Client: The site on this target, a polymerase nucleotidyl transferase domain-containing protein, mixes greasy and aromatic side chains with acidic ones, across strands, loops and helices. How can a nanobody cover the nonpolar parts while accommodating the polar ones?

The target sequence, possibly a single domain, is: MGEQASHLLFETNSDICLNVSSNHFVATLPPPPQGDLYQCAIFLHEELNKAQVPYYFCGGFACINVGMTARTTSDIDIAVPNHHGYNTLLGILSQPPFIQDSTGTLPKDSYYFYVESKDNFVEVDGIIAGFMAFPSIDDATIVQVGKPPGMQLNFLEPAGLLRLKLSGWANQTRRTGPKRAGDMSDITSIRDLLISNEVKMDLKGLKSDMANGLRDWVREFKDLQKWQMLDKNFKG

The starting nanobody is: EVQLVESGGGLVQAGGSLRLFCAASGFLSSDYYGAWLRQAPGKRREWVALINPGGNTQYADSVKDRFTISRDNAKNTVSLQMNSLKPEDTAIYFCARFKIKRKVLWGQGTQVTVSS

Predicted starting complex, target first:
Amino acid sequence: MGEQASHLLFETNSDICLNVSSNHFVATLPPPPQGDLYQCAIFLHEELNKAQVPYYFCGGFACINVGMTARTTSDIDIAVPNHHGYNTLLGILSQPPFIQDSTGTLPKDSYYFYVESKDNFVEVDGIIAGFMAFPSIDDATIVQVGKPPGMQLNFLEPAGLLRLKLSGWANQTRRTGPKRAGDMSDITSIRDLLISNEVKMDLKGLKSDMANGLRDWVREFKDLQKWQMLDKNFKG
Amino acid sequence: EVQLVESGGGLVQAGGSLRLFCAASGFLSSDYYGAWLRQAPGKRREWVALINPGGNTQYADSVKDRFTISRDNAKNTVSLQMNSLKPEDTAIYFCARFKIKRKVLWGQGTQVTVSS
Repeated sequence: MGEQASHLLFETNSDICLNVSSNHFVATLPPPPQGDLYQCAIFLHEELNKAQVPYYFCGGFACINVGMTARTTSDIDIAVPNHHGYNTLLGILSQPPFIQDSTGTLPKDSYYFYVESKDNFVEVDGIIAGFMAFPSIDDATIVQVGKPPGMQLNFLEPAGLLRLKLSGWANQTRRTGPKRAGDMSDITSIRDLLISNEVKMDLKGLKSDMANGLRDWVREFKDLQKWQMLDKNFKG
Repeated sequence: EVQLVESGGGLVQAGGSLRLFCAASGFLSSDYYGAWLRQAPGKRREWVALINPGGNTQYADSVKDRFTISRDNAKNTVSLQMNSLKPEDTAIYFCARFKIKRKVLWGQGTQVTVSS
């Protein structure tokens, strides 16, 4: 028996469609509200496209937009293909409208996008795709947000986001620190989204910190049966 | 409440120069950024130049090598030297002073008009 066609999309009041005849899904989600994070994401999308650098958004921003997490975040995590793509991203972040924070107190610069309408700063963190737990651009499955022919922002798909969050949960400092509440919300919301859409994942075959993170999660929350709805062969 | 006042704007022929000044009415600690932005008719306000507390600068590509931002912490001022002006530089220029993740202080703006 082959695996059932995956459907990670949900239908809203917009023109969202799920093409169940293929092995990939394109979310035709409405643009997010005109918020500070969305304005920054649009600018990054446009600059990276001009430079012909592919990307995907991940982290908390992505969990909110495609993982249905009911929380807020103040930063954007963006993955780019390699050292060349990363240097291109830093070039973009080192020029207006971005603000490079290199006051000399830290070995690493921070990068901010100022959103005038909100009087707020959005921090941008760049990541090299294919390094550590982050899938390469070629291996990543992408959900696009926005309606053609308009702007379409690229997000790592929910199962990919869940794998990253489980990898993070293996880090005891992170799971007991200020990120704990957000990570709990993200993991719970994305898992439940996948369950409600009858999506399956290979949890038994998770590697390294992803497997350790899931094991630690199940030990703490005693919810093995929910995870088995994603993979009946997963034993804990 | 600290107020920012821009000065130095006006009408200039293409190829000319102007120097804008931004004065603060009260104390700003040395860890404030300084910035100049501009808004052309019908356009969104755009960042033109930025100077961090350590004196490092960032410029929009459209003004790089023609404009120079500088600061004088003793006088609480930030200036913008604008050389080789083009008609495309015509805009209302705004001064901003801020710390990261704090409220941005804005000036009222000063008109710069570059005639051909």

Consultant: All structures and binding effects here are computed, not measured. Numbering runs sequentially along each chain, without an antibody scheme. Each candidate is compared with the parent, the best design so far.

Client: Is the K101M variant predicted to bind more strongly?

Consultant: No, it appears to bind far more weakly, so the parent stays. Binder Lys101, in CDR3, rests against target Tyr112, while the methionine variant has no reliable placement. Methionine keeps a long chain but drops the charge, which may matter near target Glu123.

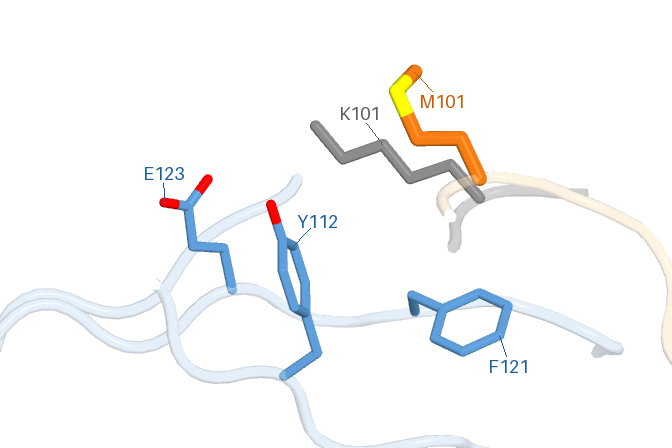
K101M laid onto the parent's pose near Tyr112, Phe121 and Glu123, with the old side chain gray, the new one orange and target residues blue. In every panel, a dashed line is a polar contact in that particular model; some don't hold up in repeat predictions, and the text doesn't count them.

Client: Does R102Y/V104I make the association less stable?

Consultant: Yes, far less stable in the prediction, and we discard it. In CDR3, Arg102 only grazes target Asp119 and Phe121, whereas Val104 packs against target Tyr114 and Phe121 and hydrogen-bonds through its backbone to Asp119. The candidate finds no convincing pose. Extra bulk may crowd this patch, but either replacement could be responsible.

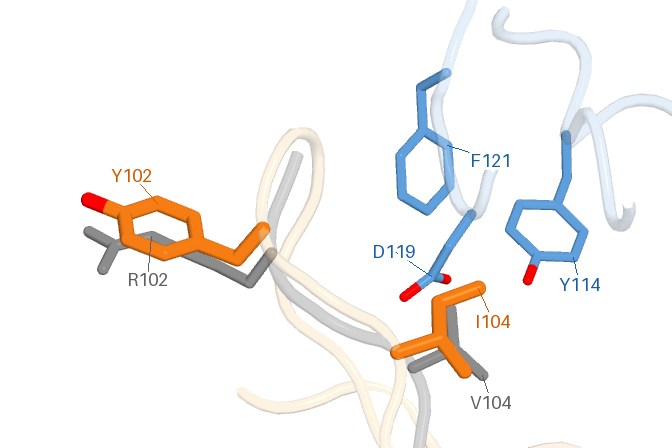
R102Y/V104I beside target Tyr114, Asp119 and Phe121.

Client: Explain what N52Q/Y59D does to binding.

Consultant: It enhances predicted binding and becomes the parent. In CDR2, Asn52 hardly reaches target Ser102, but the longer Gln52 hydrogen-bonds to the backbone of Gln100 and Ser102. Binder Tyr33 also gains a bond to that Gln100 backbone. Position 59 just brushes target Pro96 before and after. Glutamine's reach is the likelier explanation, though neither replacement is tested alone.

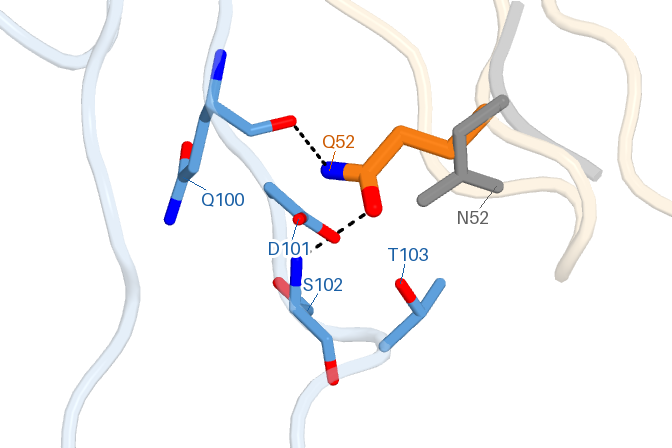
N52Q beside target Gln100, Asp101, Ser102 and Thr103.

Client: Is L50I/Q58L an upgrade?

Consultant: No, a predicted downgrade, so neither is kept. Gln58, in CDR2, hydrogen-bonds to the backbone of target Ser94, Phe98 and Gln100. Leucine still lies against Ser94 and Gln100, but its side chain cannot form such bonds. Position 50 also slips from packing on target Pro96 and Ile99 to glancing contact. I suspect the lost amide, although the pair leaves that open.

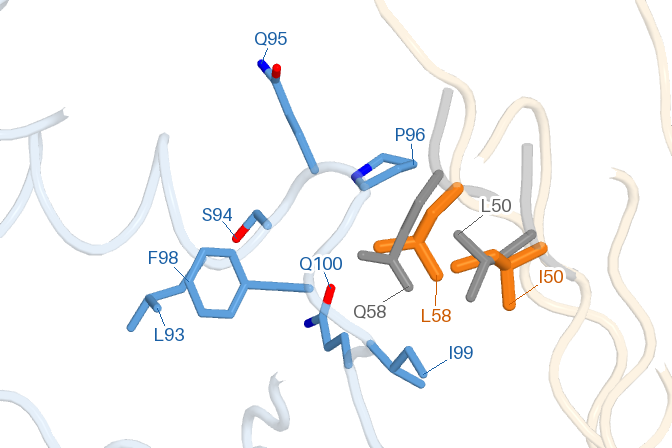
L50I/Q58L along the target stretch from Leu93 to Gln100.

Client: Would the D59Y/K101P variant bind better or worse than the parent?

Consultant: Worse, as modelled, and the parent stands. The restored Tyr59 remains peripheral, near target Gln95 and Pro96. Pro101 gives up lysine's packing on target Tyr112 and only skims Phe121. Binder Gln52 gains contact with target Asp101, but binder Tyr33 loses its backbone bond to Gln100. Proline removes a charge and constrains the loop, either of which might hurt, as might losing Asp59.

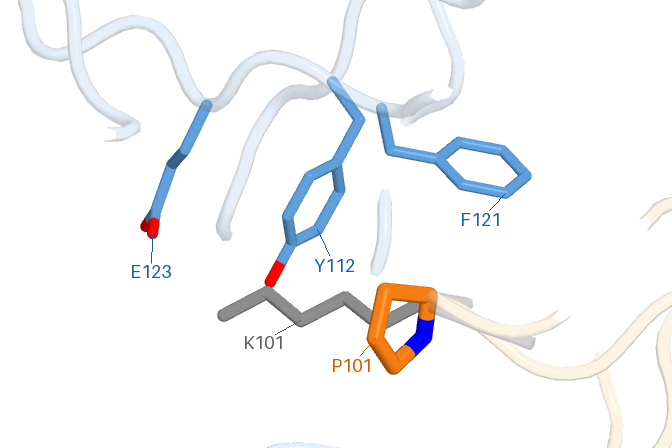
K101P near target Tyr112, Phe121 and Glu123.

Client: Is the R102K variant expected to bind more strongly?

Consultant: No, it appears comparable, so arginine stays. Both side chains are positive and sit at the fringe of target Asp119 and Phe121, so the exchange probably has little to disturb.

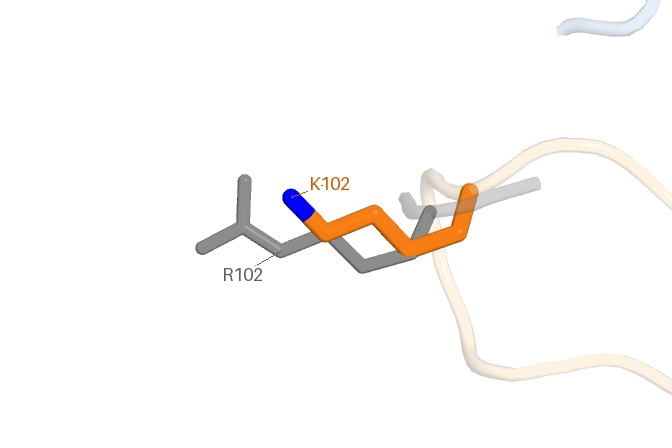
R102K, with no target residue close enough to be drawn.

Client: Does Q52L/Q58I make the association less stable?

Consultant: Yes, predicted stability falls sharply, and the pair is dropped. Both binder glutamines bond to the target backbone between Ser94 and Ser102, and without them no dependable pose emerges. Hydrocarbon side chains would plausibly leave those backbone groups covered but without partners.

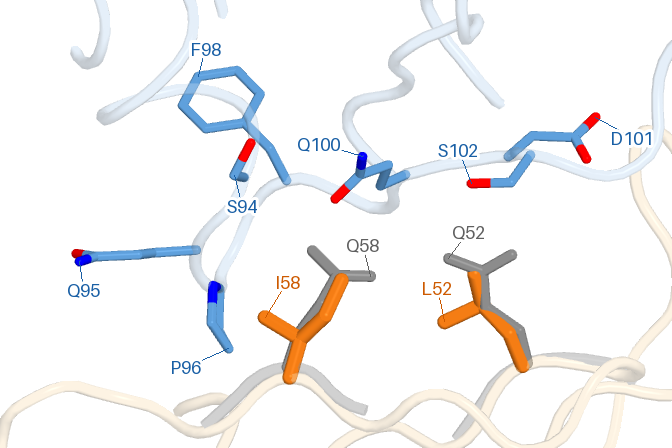
Q52L/Q58I laid onto the parent's pose near target Ser94, Phe98, Gln100 and Ser102.

Client: Explain what Y33F/N56I does to binding.

Consultant: It improves binding in the model, giving a new parent. In CDR1, Phe33 gives up tyrosine's hydrogen bond to target Gln100, keeps the packing on Ile99 and adds contact with Asp101, as does binder Gln52. In CDR2, Ile56 is as marginal to target Ser102 as asparagine is. The hydroxyl seems dispensable and the ring may settle better without it, but credit belongs to the pair.

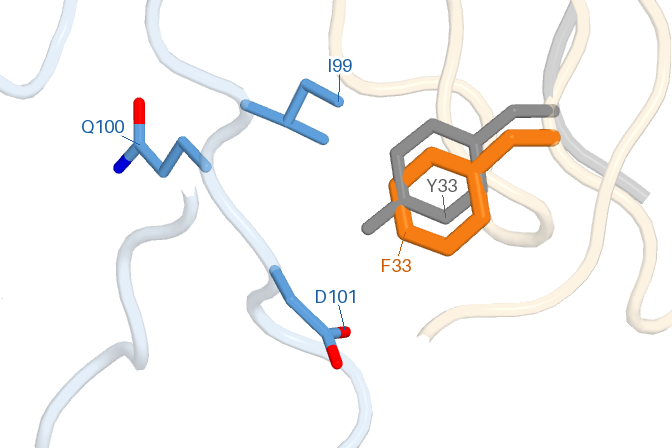
Y33F beside target Ile99, Gln100 and Asp101.

Client: On this parent, is R102K an upgrade?

Consultant: No, more of a predicted sidegrade, and it is not carried forward. Position 102 again only grazes target Asp119 and Phe121. Neighbouring binder Lys103 now leans on Asp119, without evident benefit.

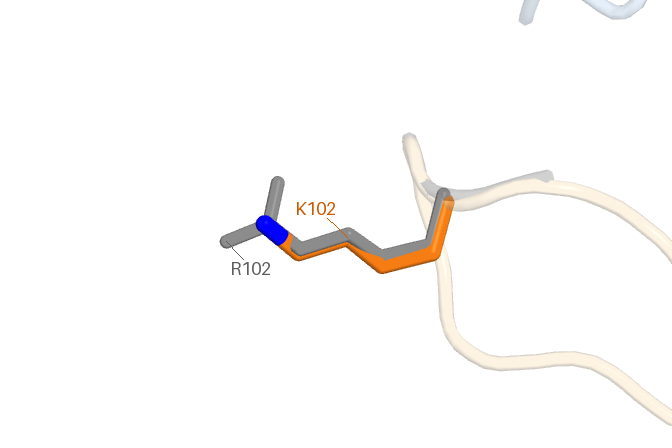
R102K on this parent, with no target residue within drawing range.

Client: Would the F98Q variant bind better or worse than the parent?

Consultant: Much worse by prediction, so phenylalanine remains. Binder Phe98, in CDR3, packs against target Ile99 and Phe121, and with glutamine the complex has no trustworthy arrangement. A flexible polar amide is probably a poor substitute for a broad ring against these nonpolar side chains.

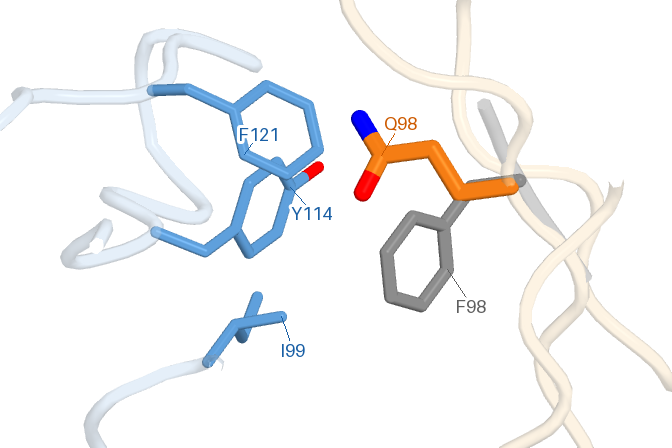
F98Q laid onto the parent's pose near target Ile99, Tyr114 and Phe121.

Client: Is the L50I variant predicted to bind more strongly?

Consultant: Yes, it appears to, and it becomes the parent. Leucine and isoleucine both pack on target Pro96 and Ile99, so the contacts alone don't explain the gain; branching nearer the backbone may fit better. This points to Q58L as the trouble in the earlier pair, though the parent has changed since.

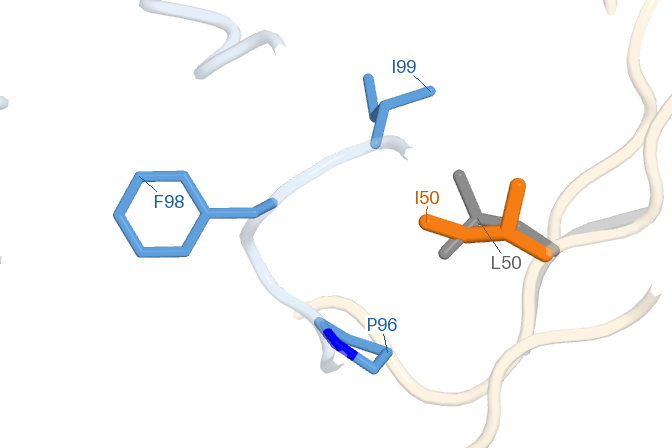
L50I beside target Pro96, Phe98 and Ile99.

Client: Does G54N make the association less stable?

Consultant: No, computed stability is about the same, and glycine is retained. In CDR2, Gly54 has no consistent target contact, while asparagine reaches target Thr103. Binder Lys101 also forms a salt bridge with target Glu123. Added contacts need not pay, perhaps because polar groups must shed water to make them.

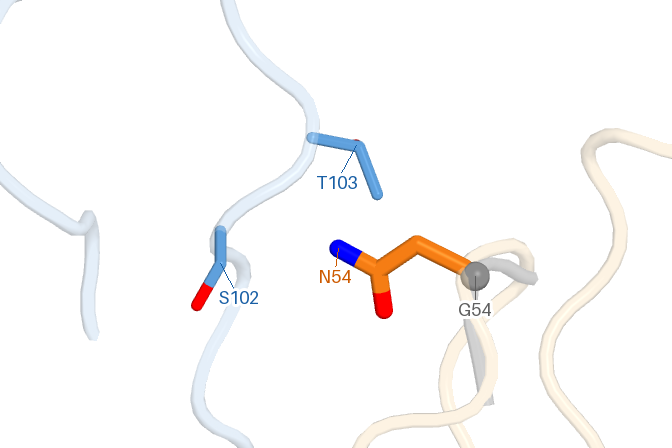
G54N near target Ser102 and Thr103.

Client: Explain what Q52L/D59N does to binding.

Consultant: It severely impairs predicted binding, so the parent holds. Binder Gln52 now bonds to the Ser102 side chain as well as the target backbone, while Asp59 merely brushes target Gln95 and Pro96. The candidate cannot be placed with confidence. Both candidates with Leu52 fare badly, which suggests the amide matters, though each carries a second replacement.

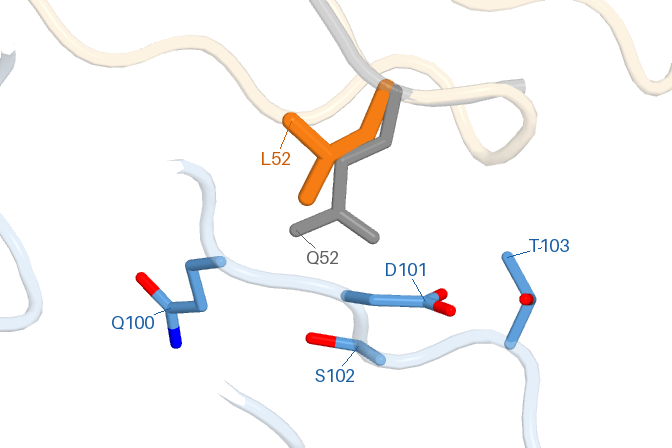
Q52L laid onto the parent's pose near target Gln100, Asp101, Ser102 and Thr103.

Client: Is F33N/I50L an upgrade?

Consultant: No, a large predicted downgrade, and we leave it behind. Binder Phe33 and Ile50 both press on target Ile99, and no credible pose survives their replacement. Earlier parents tolerate Leu50, so trading the ring for a small polar asparagine is probably the greater cost.

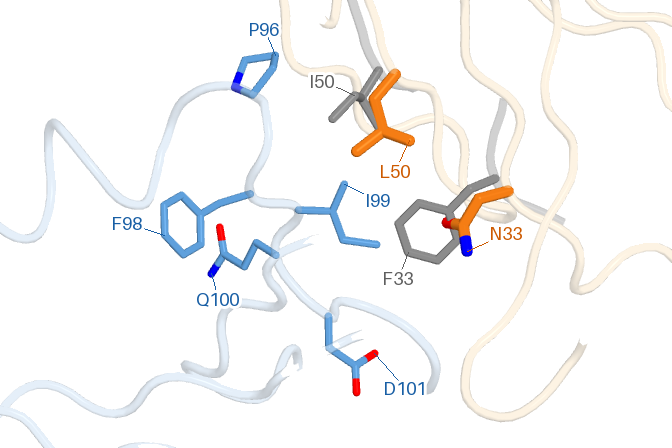
F33N/I50L laid out beside target Pro96, Phe98, Ile99, Gln100 and Asp101.

Client: Would the D59Q/K101F variant bind better or worse than the parent?

Consultant: It is expected to bind far worse, with no settled pose, so the parent is unchanged. Binder Asp59 lies at the edge of target Gln95 and Pro96, and Lys101 only lightly touches target Tyr112, Phe121 and Glu123. Such faint contacts don't explain so large a loss. Still, every candidate that removes the charge at 101 does worse, hinting at electrostatics.

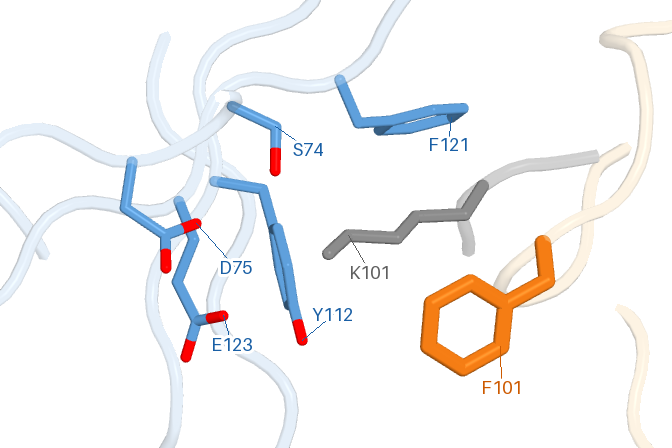
K101F laid onto the parent's pose near target Tyr112, Phe121 and Glu123.

Client: Which design comes out best overall?

Consultant: The one carrying Y33F/L50I/N52Q/N56I/Y59D. It is predicted to bind far better than the start, with moderate confidence in its interface.

Its sequence is: EVQLVESGGGLVQAGGSLRLFCAASGFLSSDYFGAWLRQAPGKRREWVAIIQPGGITQDADSVKDRFTISRDNAKNTVSLQMNSLKPEDTAIYFCARFKIKRKVLWGQGTQVTVSS

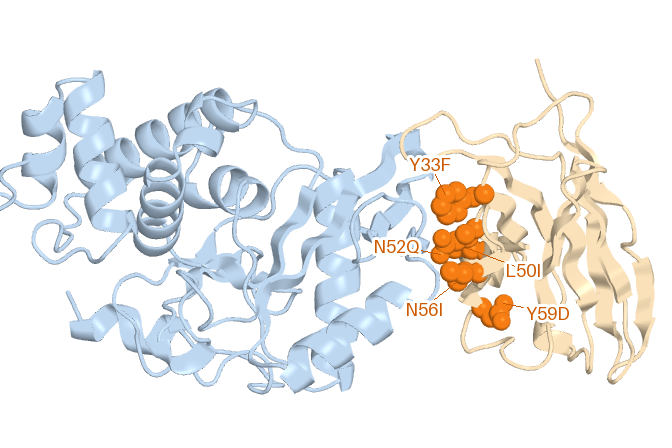
The whole final complex, with the target pale blue, the binder pale orange and side chains that differ from the start as orange spheres.

Client: What does this target want from a binder?

Consultant: The predictions favor nonpolar cover for target Pro96, Ile99 and Phe121, supplied by rings at binder positions 33 and 98 and isoleucine at 50. Alongside, they favor glutamines at 52 and 58, whose amides reach the target backbone from Ser94 to Ser102.

Binder Ile100 and Val104 cover the aromatic strand surface of Tyr112, Tyr114 and Phe121. In the framework, Trp47 and Trp106 also meet Tyr114, and Arg45 pairs with target Glu116. Of these, only Val104 is ever varied, and only in a pair, so their support is mainly structural.

The predictions also favor keeping Lys101, while lysine or arginine serves at 102 and asparagine at 54 adds nothing clear. They argue against small or flexible polar residues in place of the rings, hydrocarbon side chains in place of the glutamines, and the combined enlargement of positions 102 and 104.